User: The target is a MazG nucleotide pyrophosphohydrolase domain-containing protein from Eubacteriales: MEIRELVQKAHTNAREKGFWQDYDRALDLQNENNAIATRLMLIVSELSEALEALRKDDLDNFQEELADTAIRLADLSGGLGIDLEIEIIKKMEKNQNRPYKHGKQF

The starting nanobody, numbered sequentially, is: EVQLVESGGGLVQPGGSLRLSCAASDYKFNLYRMGWYRQAPGKGREFVAAITYDGYAKYADSVKGRFTISRDNSKNTVYLQMNSLRAEDTAVYYCAAARIGEDDYDYWGQGTQVTVSS

Backbone model:
């Protein structure tokens, strides 16, 4: 599955299931921005669940939470009109040209 | 810096139709929430319609079913199709833009007059 296809499918499904109603019903920029911020925090929440799964030695749930994270990021990217695939390609090319650690410890 | 130019206003009879256009100058047009506001004489500016980054439309209750907002990201343009026009729709119509993450519409066009009169 290409990343563009993931983005399109994840976002289409999220809208069809009503997961963007808070964003869609907002009539002002502040409430739209709050809906975006909520989705950023839900991505963080999936990563927190992945960490808890490792602490519990629940490797099946760990893998599932990583998949959930990717799906939420793809959905958010679609809802914001971002071509995530091209942004990833651009960044990977930039990283390949980066000097070793760029003079930093990490 | 996005610059916005409205067009398509005019004089129309009640029940008639007009199509407004808003041309934007910024190549990152898809990262802007676009909207239409209107201001009748002696009143504050009021929300009419907005369209999200991915093309989802929102409307004020007073225009639902009569107005349709759309965007063409390839042409950096937002449209407002206004059908079944009424005298109370008479106003200057403004195109507005907010970049992703902004709390206010910081970019406004000069406005186009719509007059609905017998």
């Amino acid at each position: 599955m290409e990343i563009r296809e993931l983005v399109q499918k994840a976002h289409t499904n999220a809208r069809e299931k009503g997961f963007w109603q808070d964003y869609d019903r907002a009539l002002d920029l502040q409430n739209e921005n709050n809906a975006i911020a909520t989705r950023l925090m839900l991505i963080v929440s999936e990563l927190s669940e992945a960490l808890e799964a490792l602490r519990k030695d629940d490797l099946d749930n760990f893998q599932e939470e990583l998949a959930d994270t990717a799906i939420r990021l793809a959905d958010l990217s679609g809802g914001l009109g971002i071509d995530l695939e091209i942004e990833i390609i651009k960044k990977m090319e930039k990283n390949q040209n980066r000097p070793y650690k760029h003079g930093k410890q990490f | 810096e996005v610059q916005l130019v409205e067009s398509g206003g005019g004089l129309v009879q009640p029940g008639g139709s007009l199509r407004l256009s808003c041309a934007a100058s910024d190549y990152k047009f898809n990262l802007y929430r676009m909207g239409w506001y209107r201001q009748a004489p002696g009143k504050g500016r009021e929300f009419v319609a907005a369209i999200t980054y991915d093309g989802y439309a929102k409307y004020a209750d007073s225009v639902k079913g009569r107005f349709t907002i759309s965007r063409d990201n390839s042409k950096n343009t937002v449209y407002l199709q206004m059908n079944s026009l009424r005298a109370e729709d008479t106003a200057v119509y403004y195109c507005a833009a907010a970049r992703i993450g902004e709390d206010d519409y910081d970019y406004w066009g000069q406005g186009t007059q719509v007059t609905v009169s017998s």

Where is the site?

Expert: It spans target Y23 to I36 and L80 to I82, mixing helix and loop, with H11 and R15 nearby. Every structure and binding effect here comes from computation, not experiment.

User: Binder R33 in CDR1 rests on target L29 and salt-bridges E32, while binder Y59 has no steady contact. If R33N and Y59N were the only changes, would predicted binding stay the same?

Expert: No, it would fall sharply, leaving no reliable pose. Asparagine lacks arginine's reach and charge, a plausible cause, though Y59N may contribute.

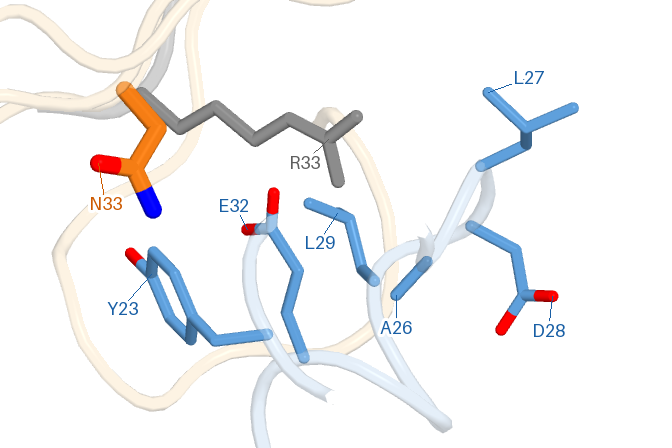
R33N overlaid on the earlier pose near target L29 and E32, with the old side chain gray, the new orange and target residues blue. Each close-up shows one of several predicted models, with close polar atoms joined by dashes; the text follows the consensus of the predictions, so the two can differ.

User: Binder L31 grazes target L80 and I82, and binder T52 in CDR2 leans on target Y23. Is L31Q with T52V an upgrade?

Expert: No, a predicted downgrade, with an uncertain pose. Polar glutamine may suit those hydrophobic neighbours poorly, but neither mutation is isolated.

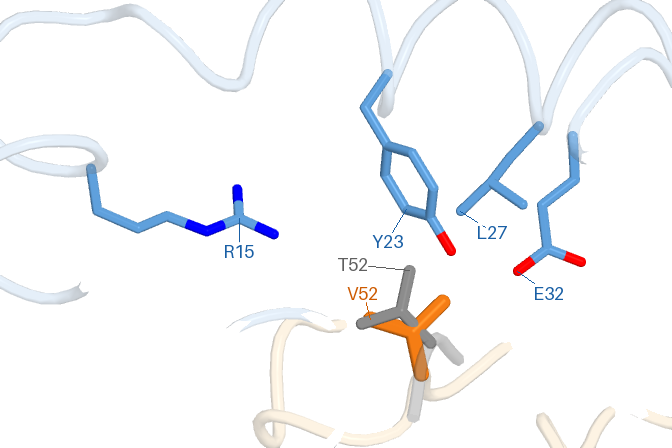
T52V near target Y23, L27 and E32.

User: Binder Y53 sits against target L80. Is the Y53L mutant a stronger binder?

Expert: No, it is predicted to bind about as well, so the baseline stays. Leucine keeps the L80 contact, which apparently needs no aromatic ring.

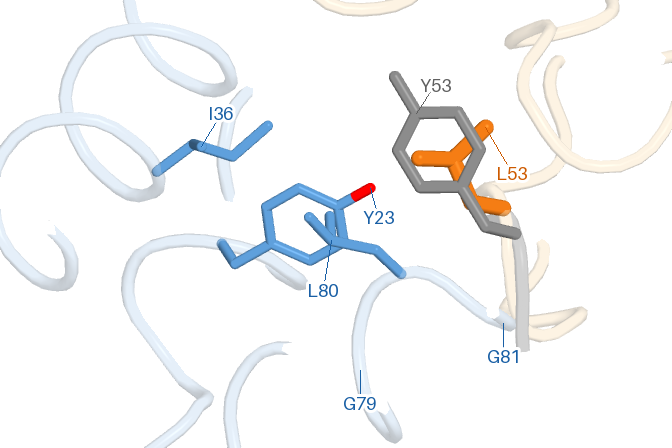
Y53L near target Y23 and L80.

User: Binder D54 hydrogen-bonds to target H11 and salt-bridges R15. Should D54N, together with Y53L, go into affinity maturation?

Expert: Yes, the pair boosts predicted binding and becomes the baseline. Binder L53 still meets target L80, N54 bonds to the target's G79 backbone, and binder Y56 gains a hydrogen bond to target R15. Since Y53L alone is neutral, D54N probably drives the gain, despite giving up a salt bridge.

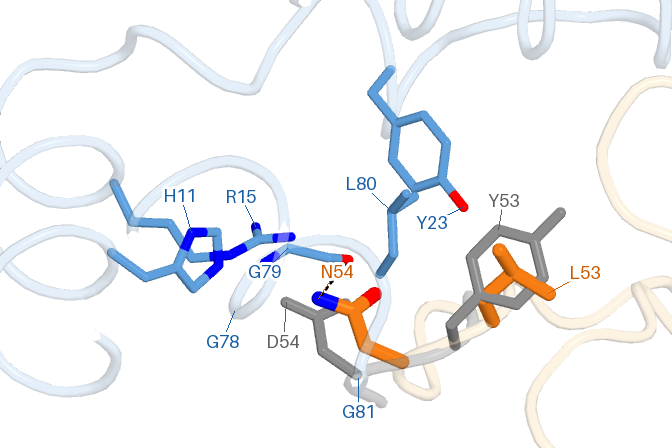
D54N and Y53L near target R15, G79 and L80.

User: Binder L31 now touches target I82, and L53 touches target L80. Where does L31F with L53E stand against the baseline?

Expert: Far behind in predicted binding, with no dependable pose. A charge beside L80 could be costly, as could extra bulk beside I82.

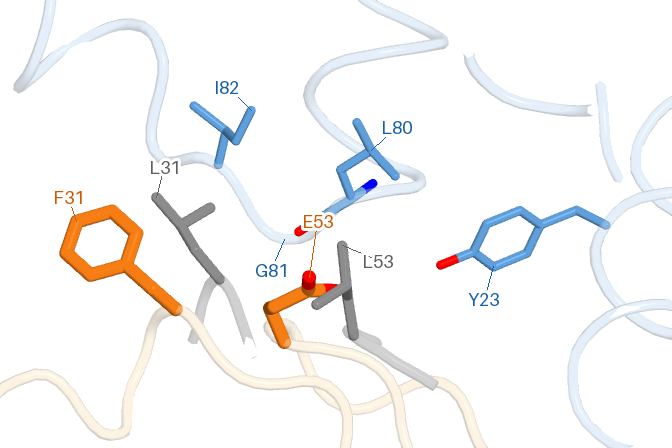
L53E and L31F near target L80 and I82.

User: Binder Y56 lies against target R15 and D24, hydrogen-bonding to R15. With Y56N alone, would binding stay the same?

Expert: No, it is predicted to increase, making this the baseline. N56 bonds to the backbone of target D24 and A26. Binder T52 moves from target Y23 to L27, L53 leaves target L80, and R33 gains a bond to the target's L29 backbone. The small amide seems to let CDR2 settle against this loop.

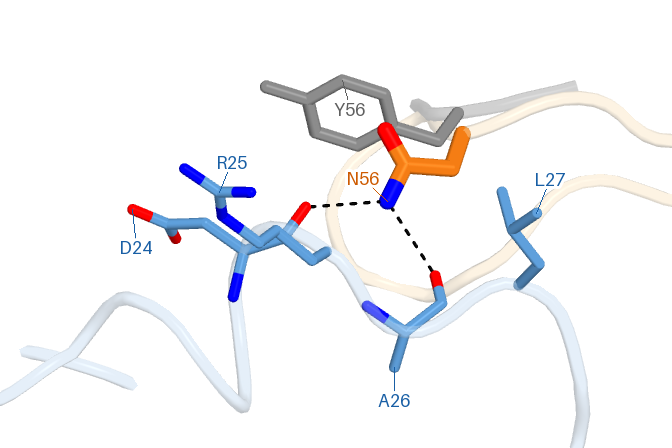
Y56N near target D24 and A26, with the old binder overlaid on the new pose.

User: Binder Y27 has no steady contact, while L53 now rests on target E32 and bonds to it through its backbone. Is Y27W with L53F an upgrade?

Expert: No, a modelled downgrade. W27 finds no steady partner, F53 returns to target L80, and binder R33 loses its backbone bond to target L29. The ring may pull CDR2 toward its earlier arrangement, though Y27W could matter too.

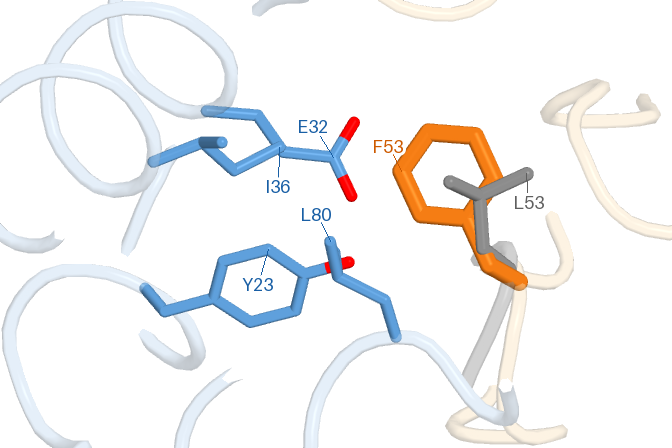
L53F near target E32 and L80, with the old binder overlaid on the new pose.

User: Binder N30 brushes target L80 and G81, and I100 in CDR3 nestles against target I36 and L80. Does N30Y with I100Y bind more strongly?

Expert: No, it is predicted to be much weaker, and its pose is unresolved. Either tyrosine could crowd the patch around L80.

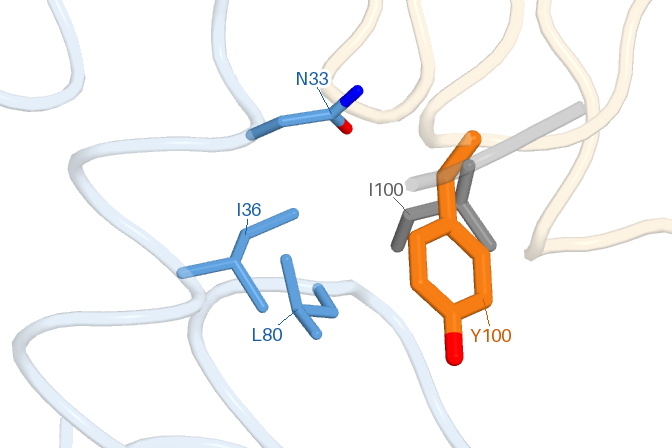
I100Y near target I36 and L80.

User: Binder K58 now only skims target L27. Should K58P go into affinity maturation?

Expert: No, it severely undermines predicted binding, and no convincing pose emerges. So faint a contact cannot explain that. Proline may distort the strand supporting CDR2.

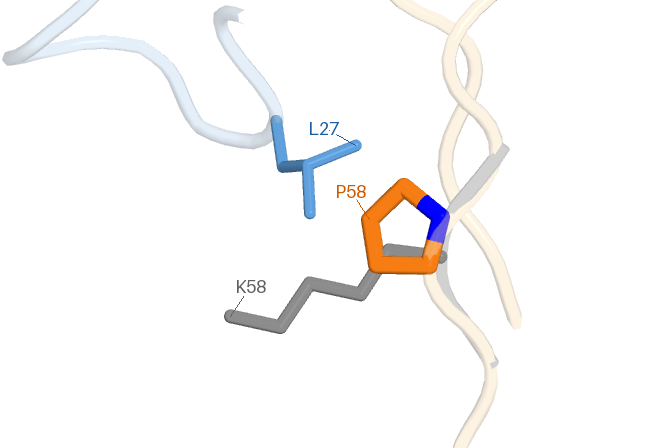
K58P near target L27, overlaid on the earlier pose.

User: Binder N56 holds the backbone of target D24 and A26, and D103 in CDR3 hydrogen-bonds to target N33. Where does N56W with D103E stand?

Expert: Behind the baseline in predicted binding. The pose shifts, with W56 against target R15 and E103 against target Q30, replacing those hydrogen bonds. Tryptophan may undo the fit asparagine allows, much like the original tyrosine, but D103E is not ruled out.

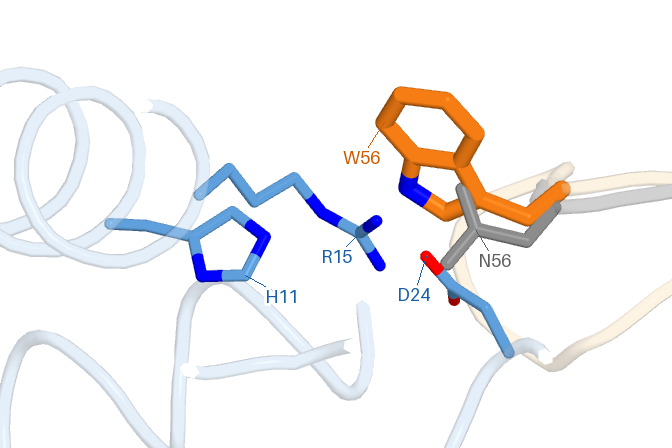
N56W near target R15 and D24, with the old binder overlaid on the new pose.

User: Binder Y105 in CDR3 covers target L29. If Y105F were the only difference, would binding stay the same?

Expert: Yes, predicted binding is about equal, and the baseline keeps tyrosine. F105 still covers L29, so the hydroxyl looks dispensable.

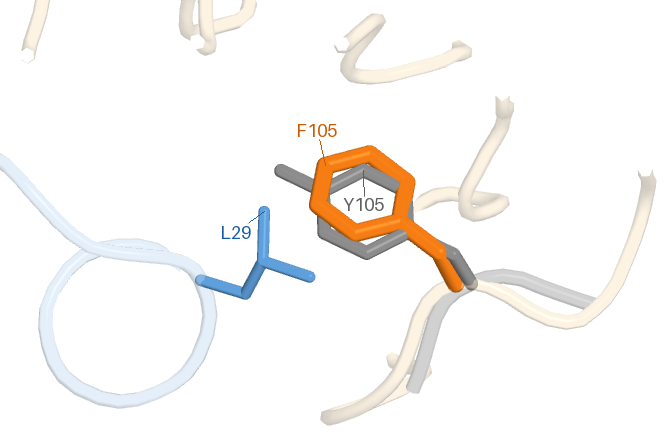
Y105F beside target L29.

User: Binder T52 contacts target L27 and E32, and D103 bonds to target N33. Is T52L with D103G an upgrade?

Expert: Yes, a large predicted upgrade, and the new baseline. L52 reaches target L27, D28 and E32, while G103 merely grazes target L29 and N33. Binder N54 trades a bond to target D24 for bonds to the Y23 and A26 backbone. Leucine may fill the space better and glycine may relax CDR3, but their shares cannot be separated.

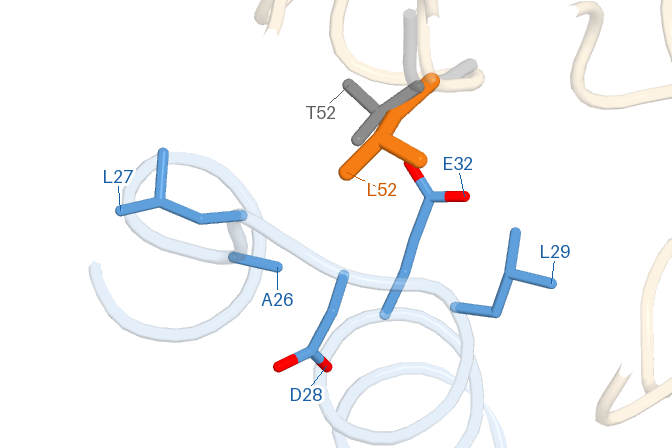
T52L near target L27, D28 and E32.

User: Binder D104 lightly touches target L29, which Y105 covers. Is D104W with Y105I a stronger binder?

Expert: No, it is predicted to be far weaker, without a trustworthy pose. Isoleucine may cover L29 less well than a ring, or tryptophan may disrupt CDR3.

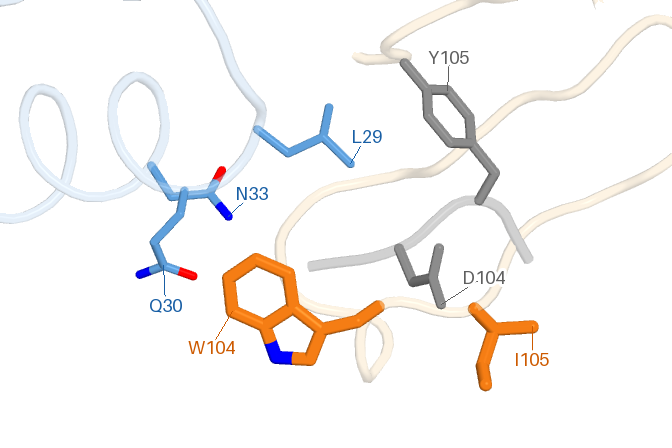
D104W and Y105I near target L29, overlaid on the earlier pose.

User: Binder L52 fits against target L27, D28 and E32. Should L52E go into affinity maturation?

Expert: No, predicted binding drops steeply, and no pose is credible. Glutamate probably repels acidic D28 and E32 while sacrificing hydrophobic contact with L27.

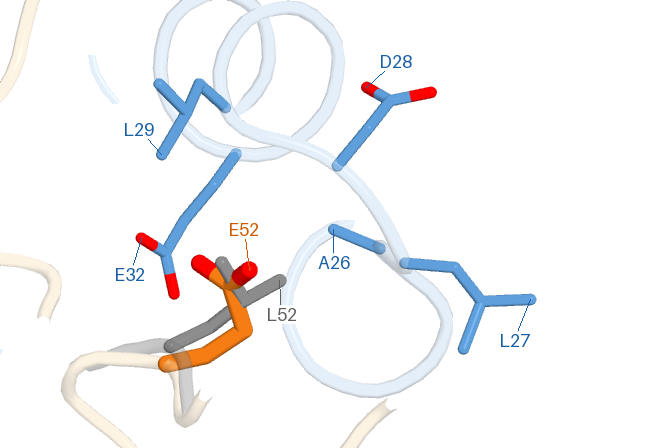
L52E near target L27, D28 and E32, overlaid on the earlier pose.

User: Binder L31 touches target I82, while R33 engages target L29, E32 and N33. Where does L31V with R33G stand?

Expert: Far behind the baseline, by prediction. Neither new residue keeps a steady contact, and gains elsewhere, such as binder N30 bonding to the target's L80 backbone, do not compensate. Losing arginine's network is the likelier cause, though both mutations remove contacts.

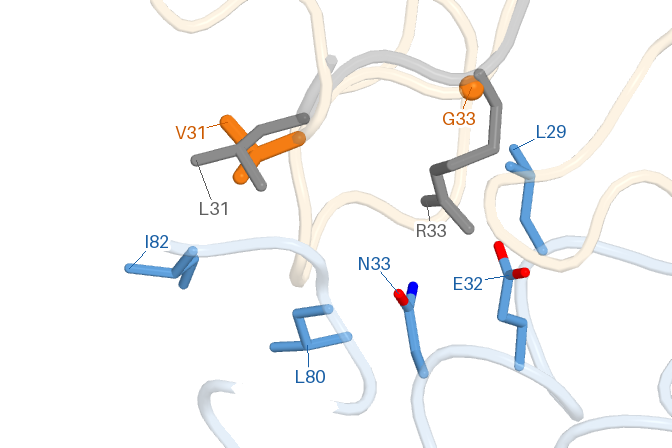
R33G and L31V near target L29, E32 and I82.

User: Binder R33 and Y105 both lie on target L29, and R33 also salt-bridges E32. With R33V and Y105F, would binding stay the same?

Expert: No, it is expected to decrease. V33 keeps the L29 contact but no polar bonds, F105 only skims L29, and binder L52 loses target E32. Y105F alone is neutral on an earlier baseline, which points to the missing arginine.

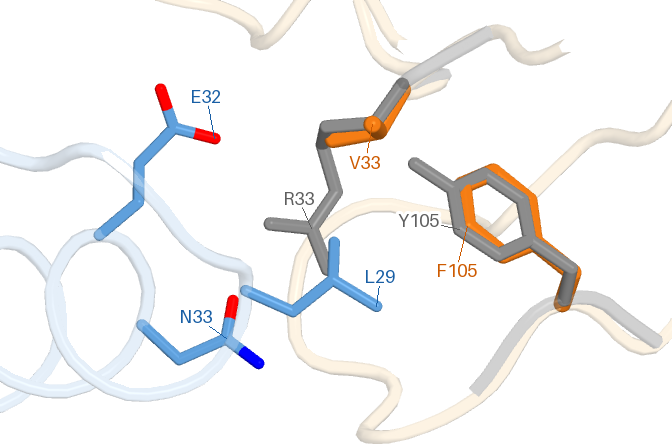
R33V and Y105F near target L29, E32 and N33.

User: Which design is best overall?

Expert: The one carrying T52L, Y53L, D54N, Y56N and D103G. Its modelled interface is confident, and its predicted binding far exceeds the start's: EVQLVESGGGLVQPGGSLRLSCAASDYKFNLYRMGWYRQAPGKGREFVAAILLNGNAKYADSVKGRFTISRDNSKNTVYLQMNSLRAEDTAVYYCAAARIGEGDYDYWGQGTQVTVSS

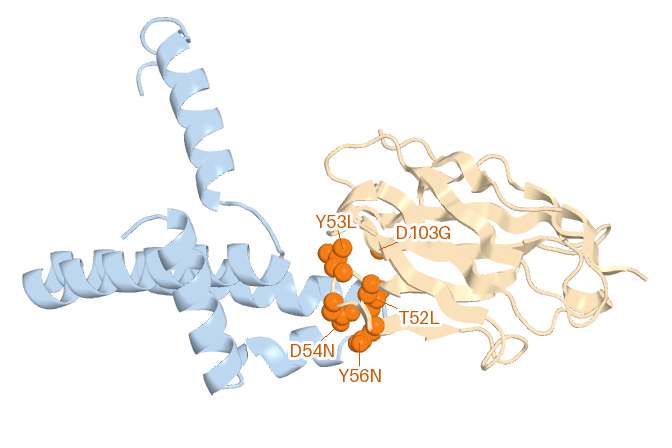
The final complex, target pale blue and binder pale orange, with side chains that differ from the start as orange spheres.

User: What does this target want from a binder?

Expert: The predictions favor arginine at binder position 33, spanning target L29 and pairing with E32. In CDR2, they favor leucines at 52 and 53 against the target's L27 to E32 stretch, and small amides at 54 and 56 that bond to the backbone of target Y23, D24 and A26.

Hydrophobic contacts complete the modelled interface: binder L31 on target I82, I100 on target I36 and L80, and A98 plus an aromatic ring at 105 on target L29. Binder G101 and E102 hold target N33 through their backbone, and glycine fits at 103.

The predictions argue against shortening binder R33, an acid at 52, proline at 58 and large rings at 56. Glutamate or phenylalanine at 53 and tyrosine at 100 also look risky, though each appears only alongside another mutation.